Notebook on a nanobody against a HicA family toxin

The target was a type II toxin-antitoxin system HicA family toxin from Bacteria, and the sequence used may be one domain of it. HicA toxins are small RNA-cutting proteins, normally held in check by a partner antitoxin.

Target sequence: MGGARSRKMGRCDAVVEKARSSPSNLRFEEAVSLAECLGFEHVRTTGSNQIFTRAGFEGRPLNLQRVRGGKAKKRQVEQLLKIFDARADEEQ

The binder was a nanobody of 115 residues, numbered sequentially along the chain.

Starting nanobody: QVQLVESGGALVQPGGSLRLSCAASGFTGYIFFMRWYRQAPGKEREWVAGMNVVRNRISYEDSVKGRFTISRDDARNTVYLQMNSLKPEDTAVYYCNVDGPRDYWGQGTQVTVSS

Here is the predicted structure of the unmutated complex.
């Protein structure tokens, strides 16, 4: 088999792959897409910050910032990847 | 709107086989798990088989190992449960469960194994 991603790589798979390989080069819109793939919804904008929440997610709301060049902030992309990995590592 | 539609439940004799399907549609987020559960009369719903989509891991409840096989059609967001060597104890309503941004459940399909 040609791997787990034979002919179909959905939008969410593609954005996760890019975020993992190039976390400092992810466009802001791509970081928003990653958050939405994880179930987060935009609830308000405060200055340069877009604030997201997800039902059942404990802790602070997720913050995403657009930075120079239309990119997402690297640390926030890494935070999104940690959330993804925590879900992927849950028991079946 | 998210929809999970199970199909394939039927009445079969002991030793028979069935293939259950669960067609998933309307998902816009990432899917982490695809699972089958069952609920027999008078019993609590129990996990039968599961697939961790991200880590490509499959697992089964002990009583179905070697008889049941979970599989997926990556192109169509459809999960299957191939059930072989069916026993009366397998009689239950079988539910598809997909865990993505949230946890979603189908309405169930009845499997009856009887002489």
């Amino acid at each position: 088999m040609g791997g787990a991603r034979s002919r179909k790589m959905g939008r969410c798979d593609a954005v996760v792959e890019k975020a993992r390989s190039s976390p400092s080069n992810l466009r802001f819109e791509e970081a928003v897409s990653l958050a939405e793939c994880l179930g987060f919804e935009h609830v308000r904008t405060t200055g340069s910050n877009q604030i997201f929440t997800r039902a059942g997610f404990e802790g602070r709301p997720l913050n995403l910032q657009r930075v120079r060049g239309g990119k997402a902030k690297k640390r926030q992309v890494e935070q999104l990847l940690k959330i993804f990995d925590a879900r992927a590592d849950e028991e079946q | 709107q998210v929809q999970l539609v199970e199909s394939g439940g039927a009445l079969v004799q002991p030793g028979g086989s069935l293939r259950l399907s669960c067609a998933a549609s309307g998902f816009t987020g990432y899917i982490f798990f695809m699972r089958w559960y069952r609920q027999a009369p008078g019993k609590e719903r129990e996990w039968v088989a599961g697939m961790n989509v991200v880590r490509n891991r499959i697992s089964y409840e002990d009583s179905v190992k070697g008889r049941f096989t979970i599989s997926r059609d990556d192109a169509r967001n459809t999960v299957y449960l191939q059930m072989n060597s069916l026993k009366p104890e397998d009689t239950a309503v079988y539910y598809c469960n997909v865990d993505g941004p949230r946890d979603y459940w189908g309405q169930g399909t009845q499997v009856t194994v009887s002489s």

The site on the target was built mostly from helices. C12, V16, L34, C37, L38, I83, F84 and A88 gave it a greasy center. Around that lay acidic D13, D85, D89, E90 and E91, basic R20, R54 and R87, and polar Q92 near the chain's end.

In the starting model, CDR1 of the binder covered much of the greasy surface. Y30 lay against C12 and F84 and hydrogen-bonded to D13, F32 sat among L38, F84, R87 and A88, and F33 met the tail at E90, E91 and Q92. In CDR2, V54 touched F84 and A88, while R55 formed salt bridges with D85 and D89. In CDR3, D99 paired with R87. This was the first baseline.

Structures and outcomes alike were computed, not measured: each effect came from comparing how a structure prediction model scored the interface of a variant and that of the baseline.

The first variant carried two CDR2 substitutions, R55S and S59I. It was predicted to be strongly deleterious, and the baseline stayed. In the baseline, R55 bridged target D85 and D89 and lay along A88, while S59 hydrogen-bonded to Q92. The model settled on no trustworthy placement for the variant, so its new contacts could not be read. Serine carries no charge to offer the two aspartates, which may have contributed, but the pair was not separated.

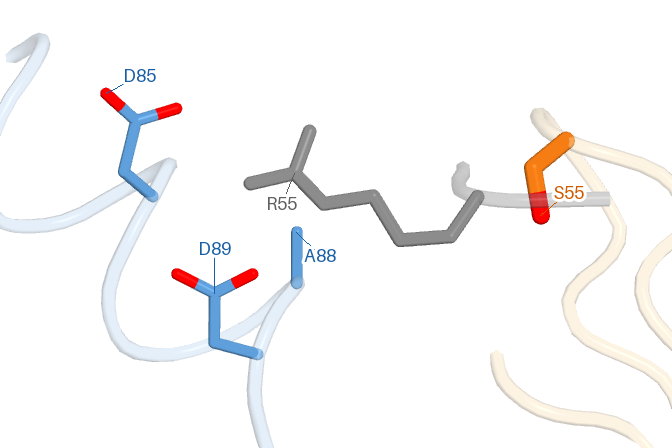
R55S beside target residues D85, A88 and D89, with the old side chain gray, the new one orange and the target blue, the variant laid onto the earlier design's pose. These views use one predicted model apiece and draw its polar contacts as dashes; a bond that most other predictions lack is treated as absent in the text.

Next came F32Y in CDR1 with R55I in CDR2. By the model, this variant was much less likely to bind than the baseline, which was kept. F32 had rested on L38, F84, R87 and A88, and R55 had held its two aspartates. Again no reliable pose emerged. Isoleucine cannot form a salt bridge, a plausible part of the loss, though the share due to the tyrosine's added hydroxyl stayed unknown.

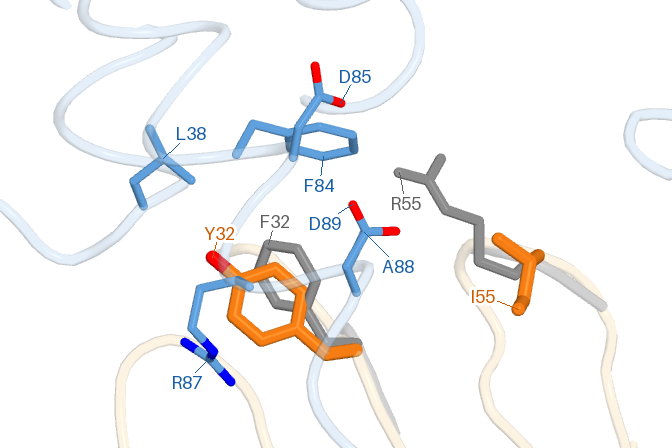
F32Y and R55I near target residues L38, F84, D85, R87, A88 and D89, with the variant laid onto the earlier design's pose.

The substitution P101M, in CDR3, was tested alone. It was predicted to be beneficial, and M101 was carried forward into the baseline. P101 had made only slight contact with C37, L38, G39 and R87; M101 rested more firmly on G39. Over in CDR1, Y30 gave up its contacts with D13, hydrogen-bonded to the backbone of C12 and gained V16 and L34. A longer, flexible, greasy side chain probably suited this edge of the site better than the compact proline.

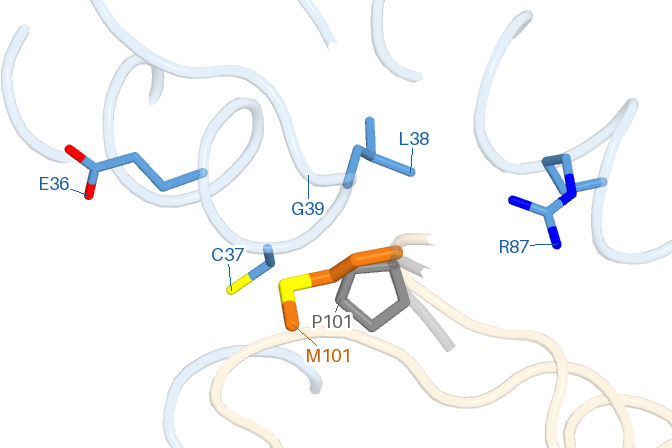
P101M in CDR3, with target residues E36, C37, L38, G39 and R87.

V54F in CDR2 was then combined with D99E in CDR3. The variant was predicted to be far worse than the baseline, which did not change. V54 had touched F84 and A88, and D99 had bridged R87 while sitting close to the like charge of E90. No dependable pose was found for the variant. Both new side chains are larger than the old ones, so crowding was possible, but this pair could not show which one mattered.

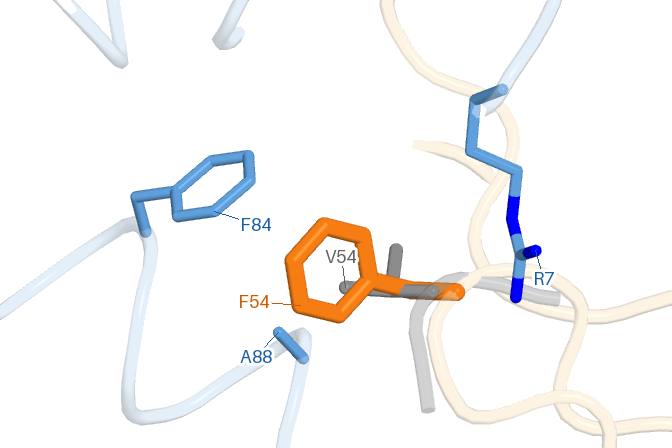
V54F in CDR2, with target residues R7, F84 and A88.

V54F returned, this time beside R55Y, its neighbor in CDR2. The model rated the variant much less likely to bind, so neither substitution was kept. Here the contacts could be read: F54 kept F84 and A88 and added R20, while Y55 touched and hydrogen-bonded to D89. The salt bridges to D85 and D89 were gone, and Y30 slipped back from C12, V16 and L34 toward D13. Losing the arginine's positive charge beside two acids likely outweighed the added aromatic surface.

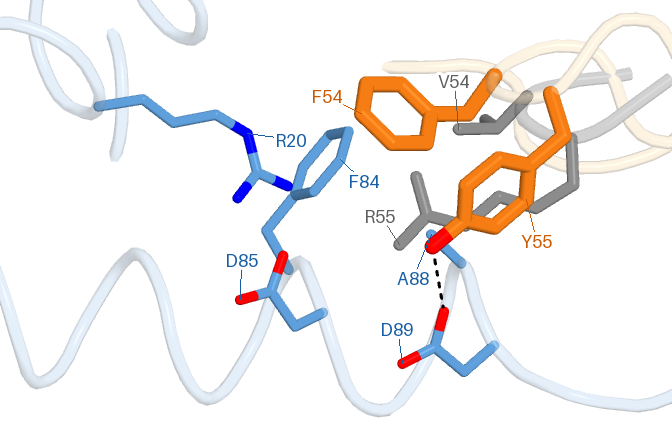
R55Y and V54F in CDR2, with target residues R20, F84, D85, A88 and D89.

R35K, at the end of CDR1, swapped one positive side chain for another. It was predicted to be deleterious, by a plain margin rather than a large one, and R35 stayed in the baseline. R35 had made only light contact with E91 and Q92. K35 lay more fully against Q92, yet the hydrogen bond from S59 to that same residue disappeared. The local contact gain did not explain the poorer result; the lost hydrogen bond may have been part of it.

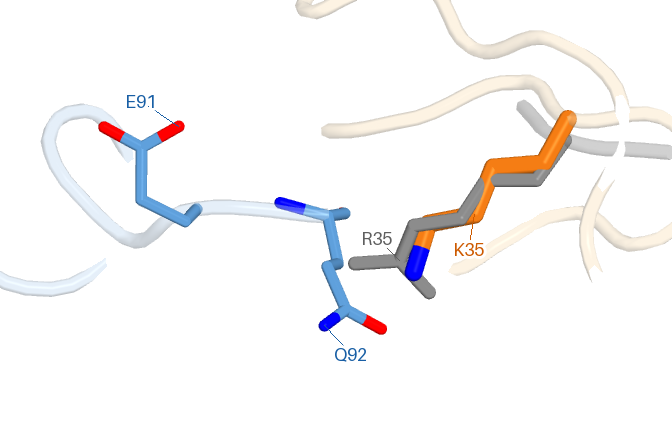
R35K in CDR1, with target residues E91 and Q92.

D99E was now tried by itself in CDR3. The prediction was strongly deleterious, and D99 remained. E99 still formed the salt bridge with R87 and even lay against it, but the binder's pose shifted and S59 lost its hydrogen bond to Q92. The charge was unchanged, so the likely problem was size: glutamate is one carbon longer than aspartate, and the extra length may not have fitted the baseline's placement.

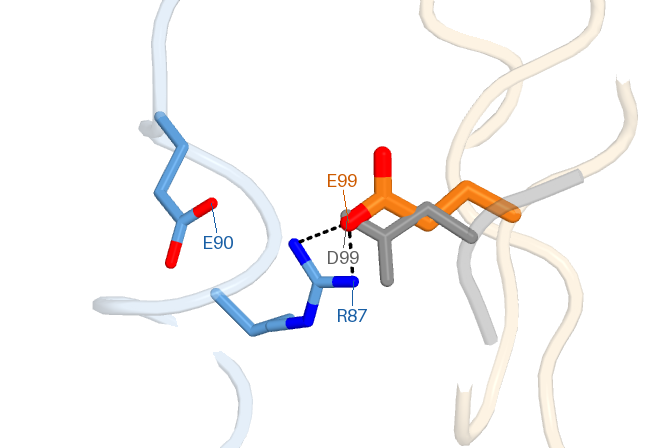
D99E in CDR3, with target residues R87 and E90.

R55Y and D99E were then made together. This variant was predicted to be less likely to bind, plainly though not drastically so, and the baseline stood. The model placed the binder differently: Y55 sat on R54, A86 and R87 and hydrogen-bonded to the backbone of I83, while E99 bridged K82 instead of R87. New partners, including a new salt bridge, did not make up for the old arrangement. Because the whole pose had changed, the contacts could not assign the loss to either residue.

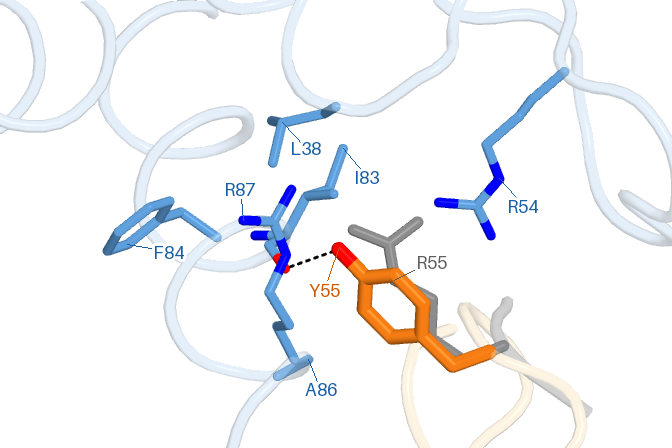
R55Y in CDR2, with target residues L38, R54, I83, F84, A86 and R87, the old binder laid onto the new pose.

F33I changed a CDR1 aromatic to a smaller aliphatic side chain. It was predicted to be strongly deleterious, and F33 was retained. F33 had covered E90, E91 and Q92, whereas I33 reached only Q92. Y30 also returned to D13, losing C12's backbone, V16 and L34. Isoleucine is greasy too, so the broad aromatic ring was probably what this stretch of the target's tail had been using.

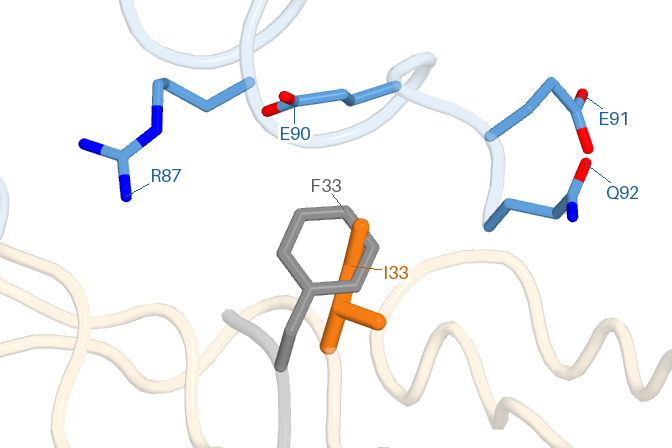
F33I in CDR1, with target residues R87, E90, E91 and Q92.

The following variant joined two CDR3 substitutions, D99E and M101S. By the model it was far less likely to bind, and D99 and M101 both stayed. E99 kept the salt bridge with R87 and the nearby like charge of E90, but S101 hardly reached G39, where M101 had rested. Serine is small and polar, which may have cost greasy contact; still, D99E had been strongly unfavorable alone, so the serine's own effect remained open.

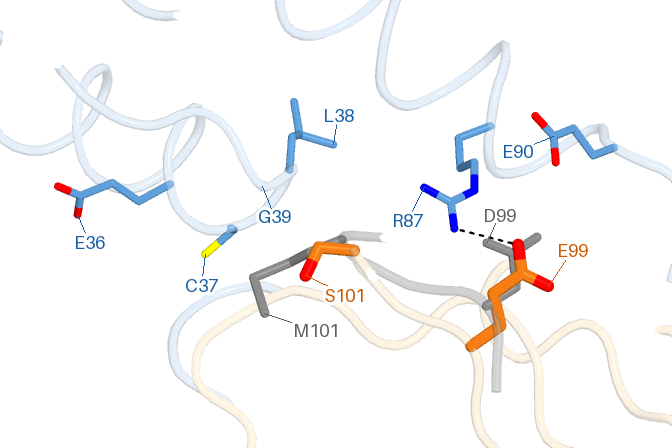
M101S and D99E in CDR3, with target residues E36, C37, L38, G39, R87 and E90.

V54F was tested on its own in CDR2. It was predicted to be much worse than the baseline, and V54 was kept. V54 had fitted against F84 and A88; with F54, the model gave no pose firm enough to read contacts from. Phenylalanine is also greasy, so polarity was not the issue. Its bulk was the likelier one, suggesting limited room at this point.

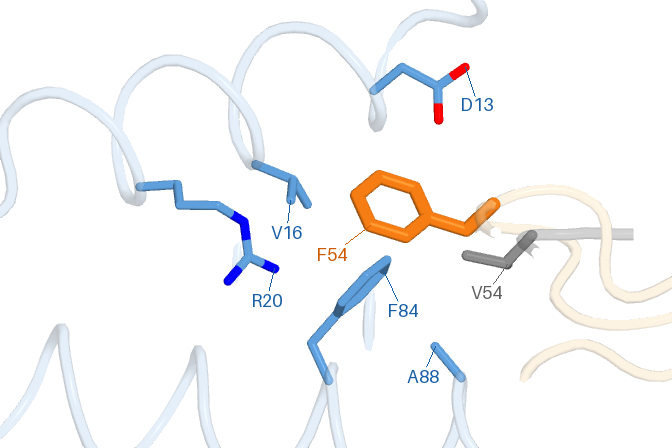
V54F in CDR2, with target residues D13, V16, R20, F84 and A88.

R55Y was likewise tested alone. The result was strongly deleterious by prediction, and R55 stayed. The binder took a different pose, in which Y55 lay on A86 and R87 and hydrogen-bonded to the backbone of I83. Both salt bridges, to D85 and D89, were lost. Tyrosine can hydrogen-bond but carries no positive charge to answer the acids, the most probable reason for the drop.

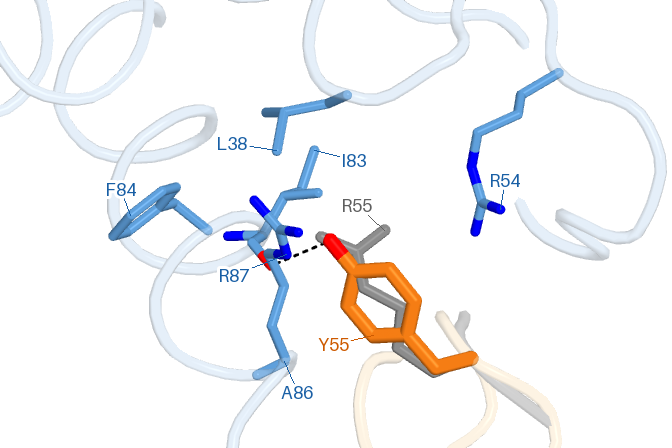
R55Y in CDR2, with target residues L38, R54, I83, F84, A86 and R87, the old binder laid onto the new pose.

Y30F in CDR1 was paired with G100T in CDR3. The variant was predicted to be beneficial, and both substitutions joined M101 in the new baseline. F30 kept all the greasy contacts of Y30, with C12, V16, L34, C37, L38 and F84, and the backbone pairing with C37; only the side chain's hydrogen bond to the backbone of C12 went. G100 had hydrogen-bonded to R87 through its backbone, while T100 held no steady contact. M101 moved from G39 to R87, and S59 lost its hydrogen bond to Q92. A ring without a hydroxyl may suit such greasy surroundings, but the gain could not be divided between the two changes.

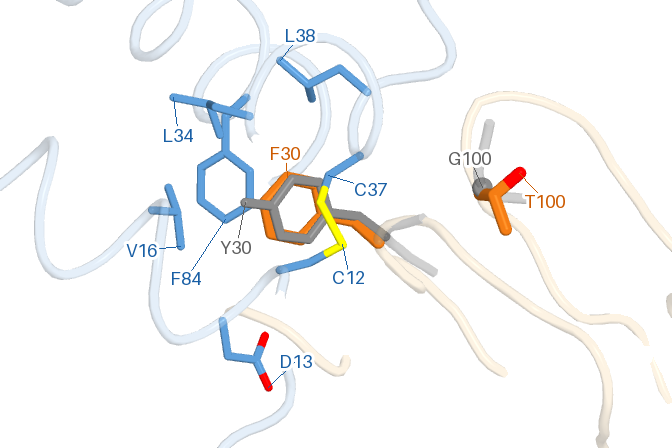
Y30F and G100T, with target residues C12, D13, V16, L34, C37, L38 and F84.

Two CDR1 substitutions, F30P and F33L, came next. The model made this variant far less likely to bind, and the baseline was unchanged. F30 had filled the greasy patch from C12 to F84, and F33 had covered E90 and Q92. No believable pose was returned. Both changes removed an aromatic ring, a likely weakness, though their separate costs were not resolved.

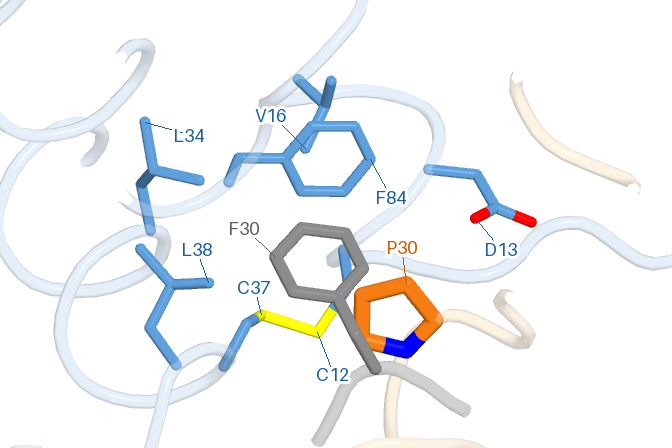
F30P in CDR1, with target residues C12, D13, V16, L34, C37, L38 and F84.

R55I was then joined in CDR2 by R57K. It was predicted to be strongly deleterious, and both arginines stayed. R55 had bridged D85 and D89 despite having the like charge of R20 nearby; R57 had only brushed E91. In a different pose, I55 lay on R87 and E90, and K57 formed a salt bridge with E90. That new bridge did not rescue the variant, perhaps because isoleucine had no charge for the two aspartates.

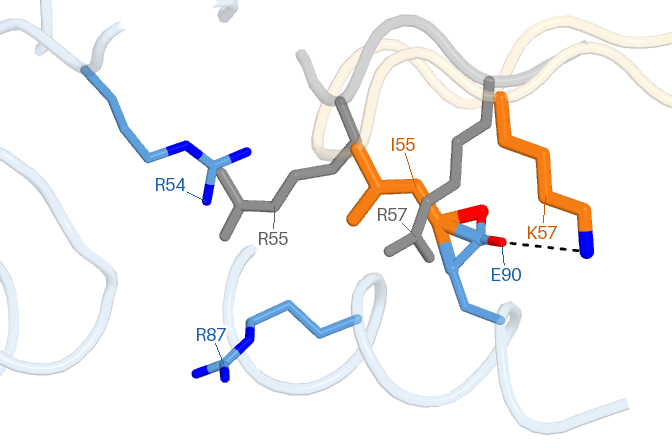
R55I and R57K in CDR2, with target residues R54, R87 and E90, the old binder laid onto the new pose.

F32Y appeared again, now with F33T, its CDR1 neighbor. The variant was predicted to be far worse than the baseline, and neither change was adopted. F32 had lain on F84, R87 and A88, and F33 on E90 and Q92. The model offered no pose worth reading. Threonine lacks an aromatic ring, which may have weakened the hold on the tail, but the effect of F32Y was still not isolated.

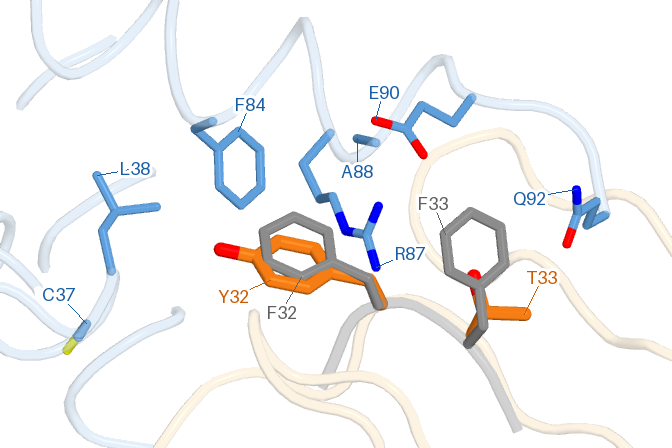
F32Y and F33T in CDR1, with target residues C37, L38, F84, R87, A88, E90 and Q92, the variant laid onto the earlier design's pose.

F32S tested that CDR1 position alone. It was predicted to be strongly deleterious, so F32 stayed. The phenylalanine had rested on F84, R87 and A88; with serine there, no pose could be trusted. A small polar side chain could not supply the same greasy surface, the probable cause of the loss.

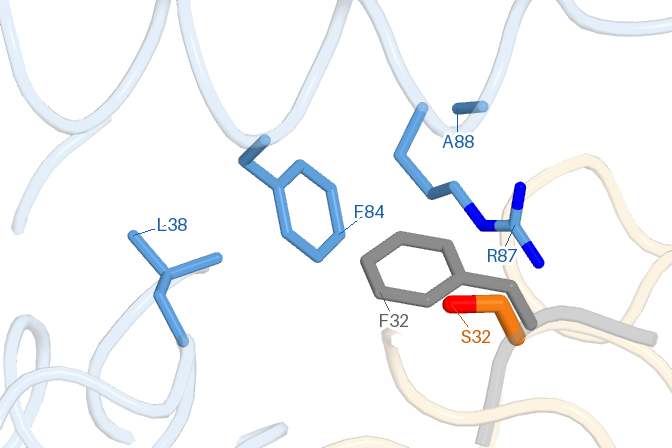
F32S in CDR1, with target residues L38, F84, R87 and A88.

The best design overall was therefore the starting nanobody with Y30F, G100T and P101M. It was predicted to be far better than the start, with a confident modelled interface, though whether it really binds was unknown.

Final nanobody: QVQLVESGGALVQPGGSLRLSCAASGFTGFIFFMRWYRQAPGKEREWVAGMNVVRNRISYEDSVKGRFTISRDDARNTVYLQMNSLKPEDTAVYYCNVDTMRDYWGQGTQVTVSS

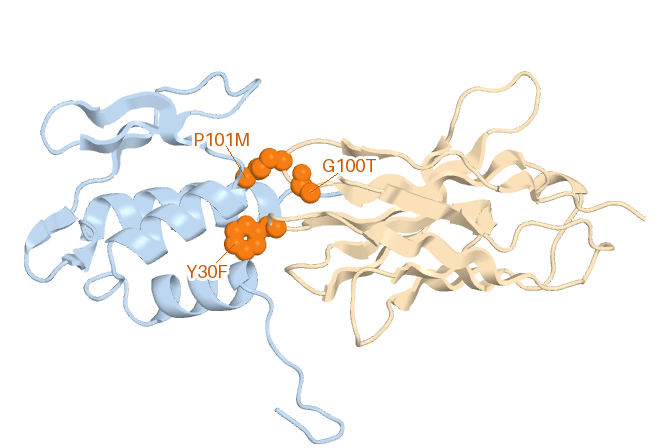
The whole final complex, with the target pale blue, the binder pale orange, and the side chains that differ from the start shown as orange spheres.

Taken together, the predictions favored a binder that set aromatic rings on the greasy surface and placed charges precisely around it. At position 30, phenylalanine suited the patch of C12, V16, L34, C37, L38 and F84, although its advantage over tyrosine was seen only alongside G100T. At 32, a large greasy ring was favored over F84 and A88; serine failed there alone, while tyrosine failed only in company. At 33, phenylalanine was favored against E90 and Q92, since isoleucine alone was strongly unfavorable.

In CDR2, position 55 wanted a positive charge for D85 and D89: every variant without the arginine did worse, including tyrosine alone. Position 54 wanted a compact greasy side chain such as valine, not phenylalanine. In CDR3, position 99 wanted a short acid for R87, because the longer glutamate did worse even where that salt bridge survived. At 101, methionine was favored over proline, with serine untested by itself. Arginine was preferred to lysine at 35 by a smaller margin.

What the predictions advised against was trimming the CDR1 rings, removing the charge at 55, or adding bulk at 54 or length at 99. They also showed that a new contact, even a new salt bridge, was no sign of improvement when the rest of the interface moved to make it.